Researcher: The starting design is a 64-residue minibinder against a bacterial CXXX repeat peptide modification system protein.

Target sequence: MKNEMVGVVLESEKEEILQLYERKTALQELINSFNDTAMIHDNLYERIVKDLGQTMVAMENWWACTSKKYQWKRHPDSNWTIDFNTNEINLVRSEVNA

Starting binder: SYDDLSPDQKDLVEILPIFLPILIPKFIREVKESGQKKATIEELKKFIQLLKTVVKIFTDLINQ

A model of the two together, with the target as the first chain:
Amino acid sequence: MKNEMVGVVLESEKEEILQLYERKTALQELINSFNDTAMIHDNLYERIVKDLGQTMVAMENWWACTSKKYQWKRHPDSNWTIDFNTNEINLVRSEVNA
Amino acid sequence: SYDDLSPDQKDLVEILPIFLPILIPKFIREVKESGQKKATIEELKKFIQLLKTVVKIFTDLINQ
Repeated sequence: MKNEMVGVVLESEKEEILQLYERKTALQELINSFNDTAMIHDNLYERIVKDLGQTMVAMENWWACTSKKYQWKRHPDSNWTIDFNTNEINLVRSEVNA
Repeated sequence: SYDDLSPDQKDLVEILPIFLPILIPKFIREVKESGQKKATIEELKKFIQLLKTVVKIFTDLINQ
């Protein structure tokens, strides 16, 4: 996988998306945990799924707003990623098998 | 004590222990699959952050 650095974001901007990424990861682990147990707390499960959807929309909005602000290089075969240690935005070629 | 908790905190206390028995063995398995006998400091930090984030999510949901 080849990376090309196309931008840098502010620390405050990085903190915003980092919190969303951490929340998304935790929500996914909670959903997986429901699937691994016979949990009968349907109201909580539904609220977790809803929160995941809202979190993903917020992440999409962050990428849309930030890319519009900074006008990073874009390629149809690549996705942007962020390095949370350096605040760098990298263009990474999309691969269909992880 | 338990009786001093708000209703929202009581729900968190009752539900969170259900997830810990699931998350801890999963973390251990992931460390073993990486070919290591023990978790690295970075893996431990990520797991601790995951637990902190889970607590925050439950707190947010209770306060809705």

How does it sit?

Modeller: Two binder helices lie against a mostly helical target surface. On the first, Phe19 covers the target's Leu30, Ser33, Phe34 and Met39, while Lys26 pairs with target Glu29. The second runs along the target from Glu22 to Leu30 and reaches its Leu44 and Arg47. Every structure and binding outcome here comes from prediction, not measurement.

Researcher: Take the binder mutations D8E/I24T/I41L/K56E. Lys56 sits near the target's like-charged Arg23, and the others have no steady contact.

Modeller: The variant ranks far worse than the start, with no reliable pose. Removing a repulsion looks helpful, so the contacts don't explain this.

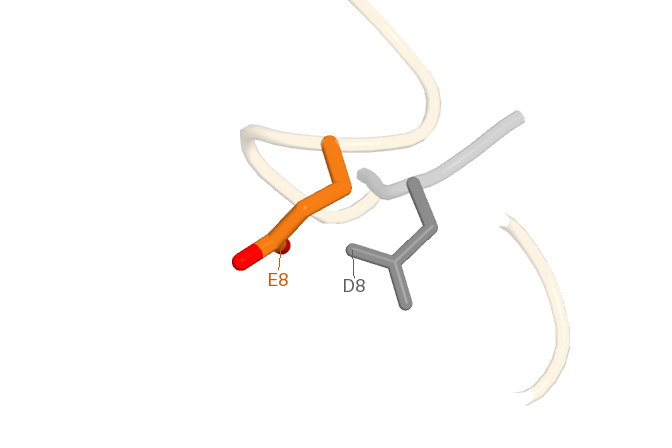
D8E overlaid on the earlier pose, with the old side chain gray, the new one orange, and no target residue (blue elsewhere) close enough to draw. The close-ups each come from a single predicted structure, whose polar contacts are dashed; the text goes by what most predictions agree on, which may be fewer bonds.

Researcher: What about F19K/L50H/V54L/F58Y? Besides Phe19, it changes second-helix residues touching target Ala26, Glu29, Leu30 and Leu44.

Modeller: It ranks far worse and cannot be placed confidently. Burying charged or polar groups against a greasy patch is probably costly.

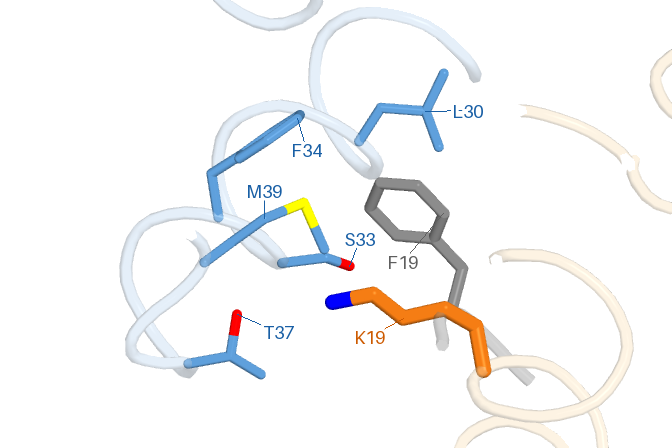
F19K overlaid on the earlier pose, beside target Leu30, Phe34 and Met39.

Researcher: And Q36R/L61F? Loop residue Gln36 has no steady partner, while Leu61 rests against target Arg47 and makes a backbone hydrogen bond to it.

Modeller: The ranking is about the same, so the start remains the running best. Phe61 keeps that bond and also reaches target Leu44, Ile48 and Asp51, but binder Ile57 loses target Ala26 and Leu30. Gains and losses may cancel.

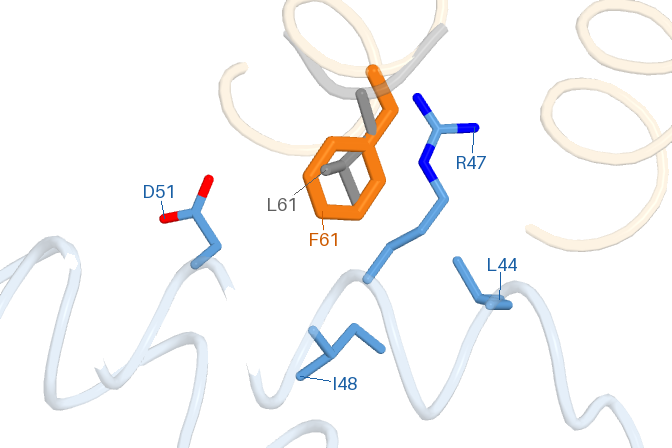
L61F among target Leu44, Arg47, Ile48 and Asp51.

Researcher: In I15V/I22Y/L50I/K56W, Ile15 touches target His41 and Leu44, and Ile22 touches target Thr37. Leu50 and Lys56 also change.

Modeller: That ranks far worse, leaving the pose uncertain. Two new aromatics may crowd the interface while valine shortens a contact, but their effects can't be separated.

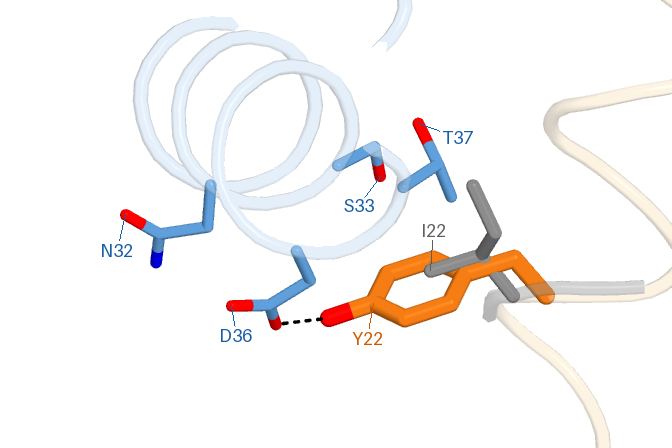
I22Y near target Asn32, Ser33, Asp36 and Thr37.

Researcher: F19I/L50I keeps both positions hydrophobic, one over the target's Phe34 patch and the other against its Ala26 and Glu29. What happens?

Modeller: It ranks far worse, and no dependable complex emerges. Shape probably matters: isoleucine branches near the backbone and lacks phenylalanine's broad face.

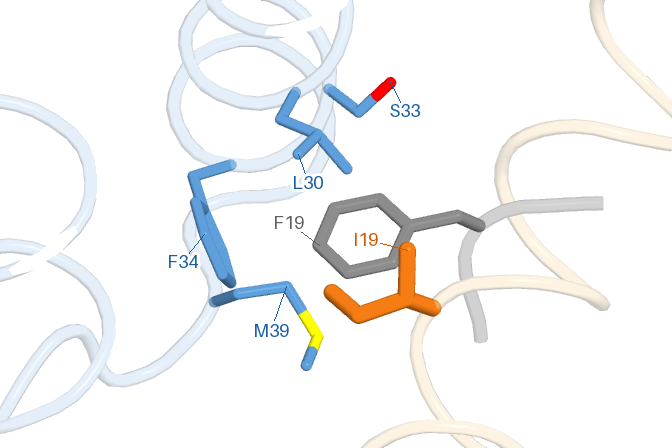
F19I facing target Leu30, Ser33, Phe34 and Met39.

Researcher: What of F19I/L61E, which instead also replaces the leucine against target Arg47?

Modeller: Again it ranks far worse, without a trustworthy pose, although glutamate could in principle pair with arginine. Losing the Phe19 ring is the shared suspect, though neither variant isolates it.

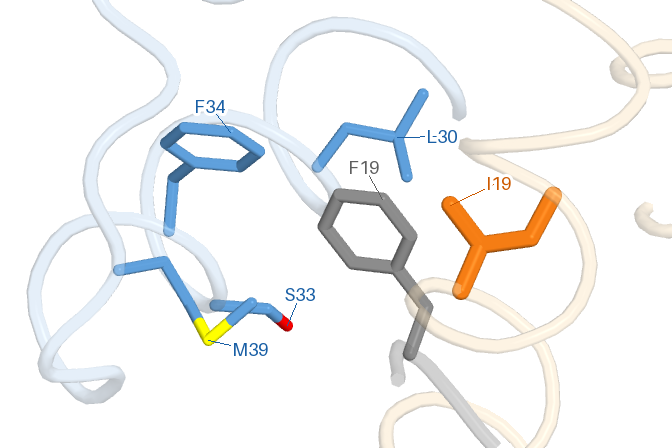
F19I beside target Leu30, Ser33, Phe34 and Met39.

Researcher: K26P/L50D/F58E/L61R changes the lysine paired with target Glu29, plus hydrophobic residues touching target Ala26, Leu30, Leu44 and Arg47.

Modeller: This ranks far worse, and its placement is unresolved. Proline probably disturbs the first helix, and the new charges would have to shed water to occupy those packing positions.

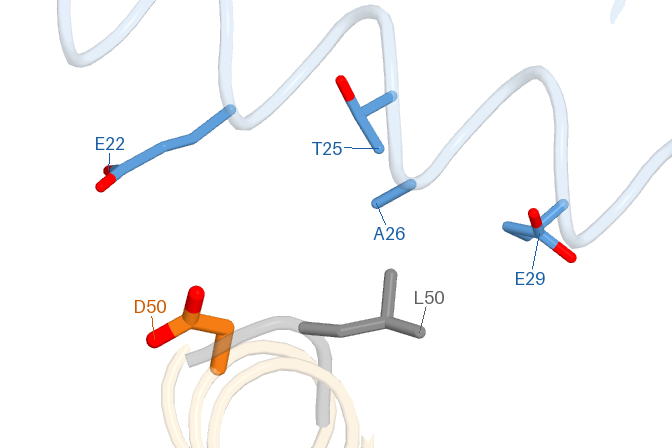
L50D overlaid on the earlier pose, near target Glu22, Thr25, Ala26 and Glu29.

Researcher: How about Q49N/L50M? Gln49 leans on target Glu22, and Leu50 on target Ala26 and Glu29.

Modeller: The pair ranks worse. Asn49 hydrogen-bonds to target Glu22, but Met50 keeps only target Ala26, and binder Ile57 loses target Leu30. The bond may not repay the looser packing.

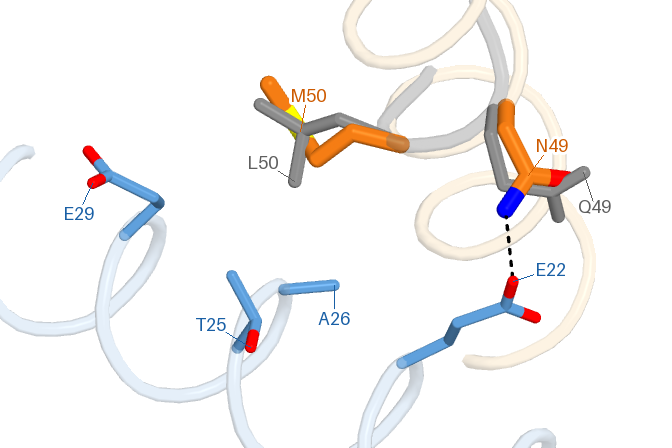
Q49N/L50M opposite target Glu22, Thr25, Ala26 and Glu29.

Researcher: Consider I15L/P25E/E33A/L61F. Ile15 touches target His41 and Leu44, and Leu61 target Arg47. The binder's Pro25 and Glu33 have no steady contacts.

Modeller: It ranks far better and becomes the running best, with all four mutations carried forward. Leu15 keeps the same partners, Phe61 spreads over target Leu44, Arg47, Ile48 and Asp51, and Phe19 gains target Leu44. Binder Glu30 no longer sits near target Glu29, though Ile57 loses target Leu30.

L61F brought no gain alongside Q36R, so the other mutations probably contribute. Glu25 and Ala33 still have no steady target partner, but replacing proline and adding alanine could stabilize the first helix.

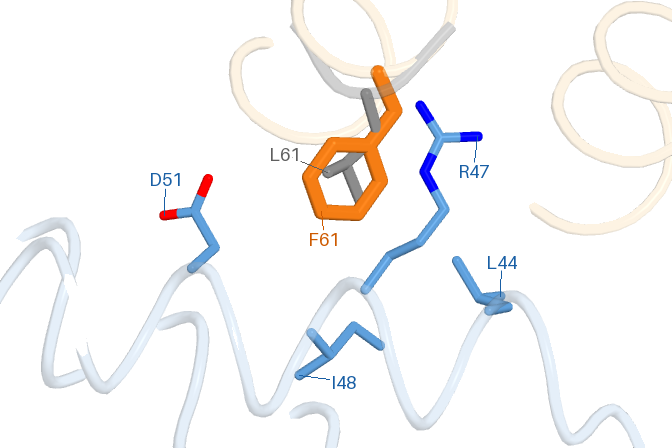
L61F against target Leu44, Arg47, Ile48 and Asp51.

Researcher: From that design, what does Q49E/I57A do? Gln49 meets target Glu22, and Ile57 lies across target Arg23, Ala26 and Leu27.

Modeller: It ranks far worse than the running best, with no convincing pose. Alanine probably leaves a hollow, and glutamate may repel target Glu22.

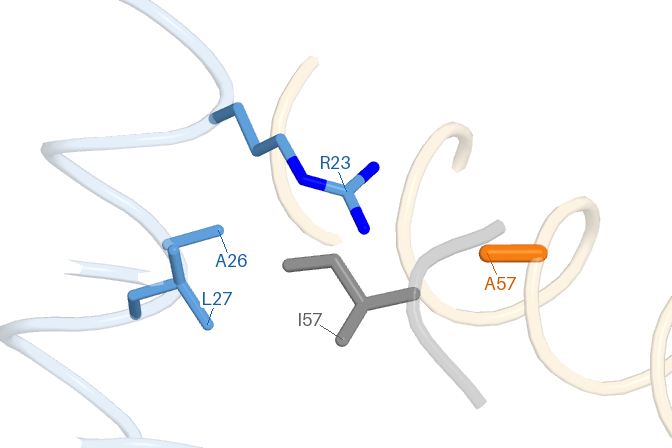
I57A overlaid on the earlier pose, by target Arg23, Ala26 and Leu27.

Researcher: And L23T/I57H/F58L/F61I? Binder Leu23 grazes target Glu29 and Ser33, while the other three cover a surface including target Leu27, Leu30, Leu44 and Ile48.

Modeller: The variant ranks far worse and has no settled placement. Shrinking two aromatics and making position 57 polar plausibly weakens the second helix's predicted grip.

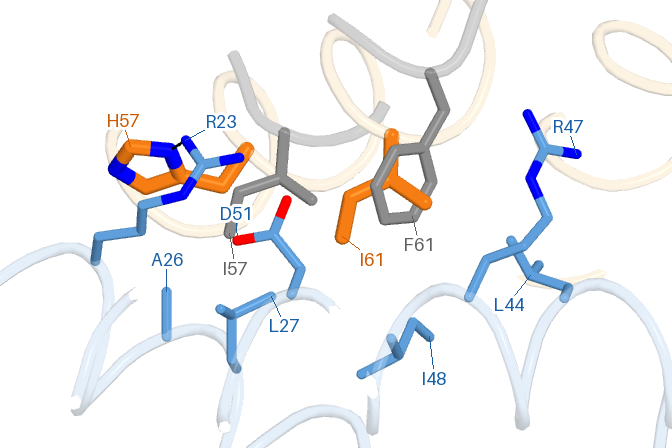
I57H/F61I with target Arg23, Leu27, Leu44, Arg47 and Ile48.

Researcher: D11E/P17A alters the first helix, where Asp11 only brushes target His41 and Pro17 has no steady contact. How does it fare?

Modeller: It ranks better, and both mutations join the running best. Glu11 rests against target His41 and hydrogen-bonds to it, while Ala17 gains no steady contact. Glutamate's extra carbon may supply the reach, and alanine may regularize the helix. Either or both could account for the gain.

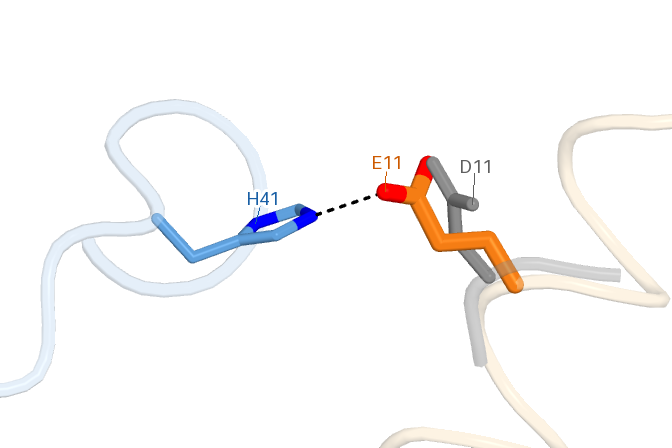
D11E beside target His41.

Researcher: What about L15N/F58Y? Leu15 contacts target His41 and Leu44, and Phe58 spans target Leu30 and Leu44.

Modeller: That ranks worse. Tyr58 keeps both partners, but Asn15 loses target His41, and Phe19 loses target Leu30 and Leu44. Added polarity probably unsettles this hydrophobic cluster.

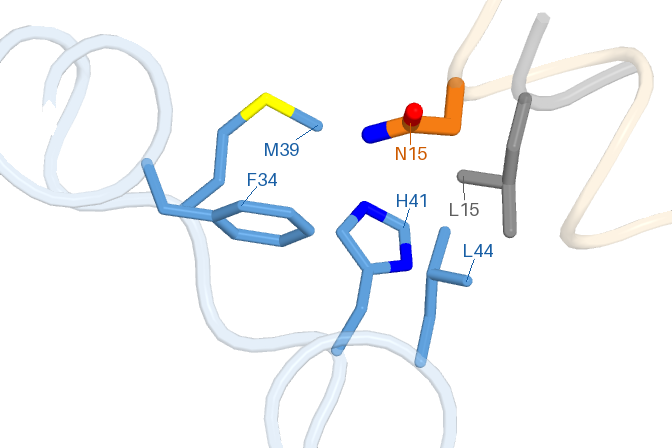
L15N near target Phe34, Met39, His41 and Leu44.

Researcher: L23V/K56E changes the leucine skimming target Glu29 and Ser33, and the lysine near target Arg23.

Modeller: It ranks far worse. Neither new residue holds a target contact, so Glu56 makes no steady pair with target Arg23. A salt bridge that the running best has by now, from binder Asp8 to target Arg47, also disappears. Valine suits helices less well, and both variants containing K56E fare badly, but the cause remains unclear.

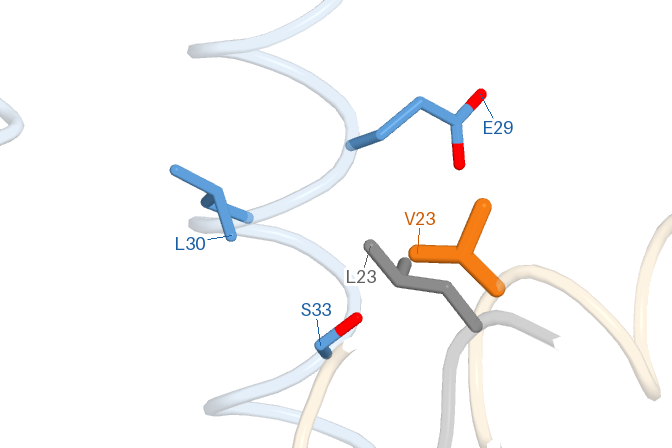
L23V near target Glu29, Leu30 and Ser33.

Researcher: How does E11Y/L15M/I18A/F61Y compare? Glu11 and Leu15 meet target His41, Ile18 grazes target Met39, and Phe61 sits by target Arg47 and Ile48.

Modeller: It ranks about level, so the running best stays. Tyr11 hydrogen-bonds to target Asp42, Tyr61 does so to target Asp51, and Met15 touches target Met39 and Leu44. Ala18 has no steady contact, and these positions give up target His41 and Ile48. Phe19 also loses target Leu44, and Thr53 target Arg23. The new bonds seem to offset what is lost.

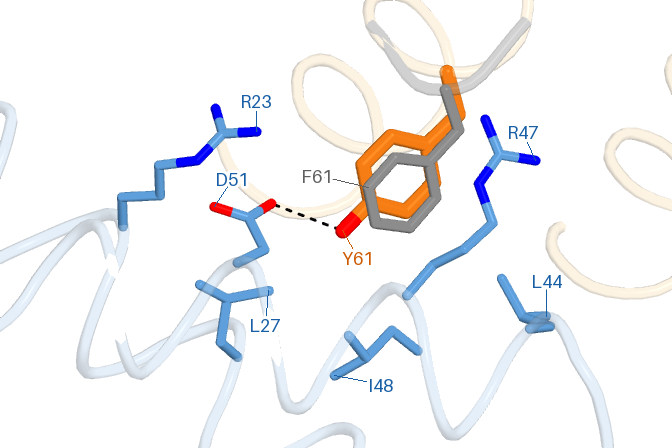
F61Y with target Leu44, Arg47, Ile48 and Asp51.

Researcher: And L15F/I57V/F58L/D60N? Leu15, Ile57 and Phe58 cover target residues including His41, Leu27 and Leu44, while Asp60 forms a salt bridge with target Arg23.

Modeller: This ranks far worse. On the target, Phe15 retains only Leu44, Val57 only Arg23, and Leu58 only Leu30. Asn60 hardly reaches target Arg23, and binder Asp8 loses its bridge. Although Val54 gains target Ala26, thinner packing and lost charge pairs probably dominate.

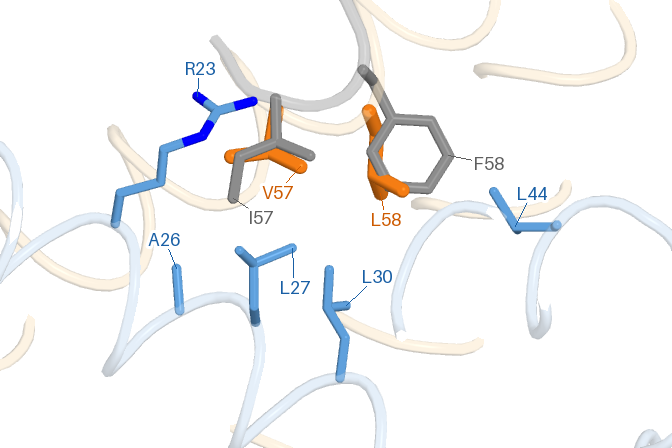
I57V/F58L facing target Arg23, Ala26, Leu27, Leu30 and Leu44.

Researcher: Which design is best overall?

Modeller: The one carrying D11E/I15L/P17A/P25E/E33A/L61F. It ranks far better than the start, with a confidently predicted interface.

Its sequence: SYDDLSPDQKELVELLAIFLPILIEKFIREVKASGQKKATIEELKKFIQLLKTVVKIFTDFINQ

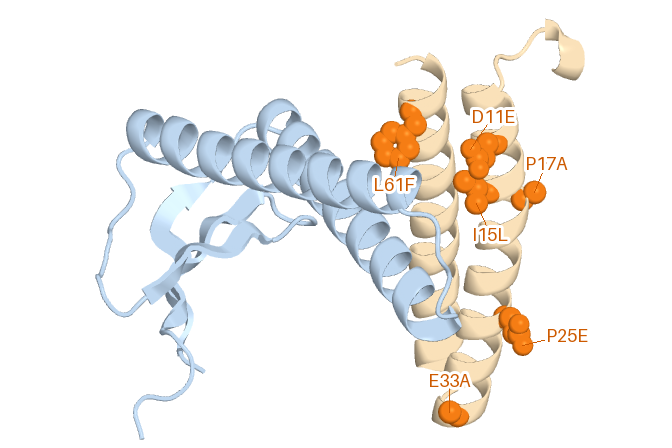
The final complex, with the target pale blue, the binder pale orange and side chains that differ from the start as orange spheres.

Researcher: What does this target want from a binder?

Modeller: The predictions favor well-fitted hydrophobic cover over the target's Leu27, Leu30, Phe34, Met39, Leu44 and Ile48. On the binder, that means phenylalanine at 19 and 58, isoleucine at 57, leucine at 15 and 50, and an aromatic at 61. Methionine at 15 and tyrosine at 61 appear tolerated in combination.

Around that core, they favor polar partners: binder Glu11 for target His41, Lys26 for target Glu29, Asp60 for target Arg23, and Asp8 for target Arg47. Both improving variants also remove a proline from the first helix.

Since mutations always come in groups, these preferences are inferences. The predictions argue against putting charges in the core, shrinking binder positions 19, 57 or 58, and assuming that an opposite charge nearby will form a salt bridge.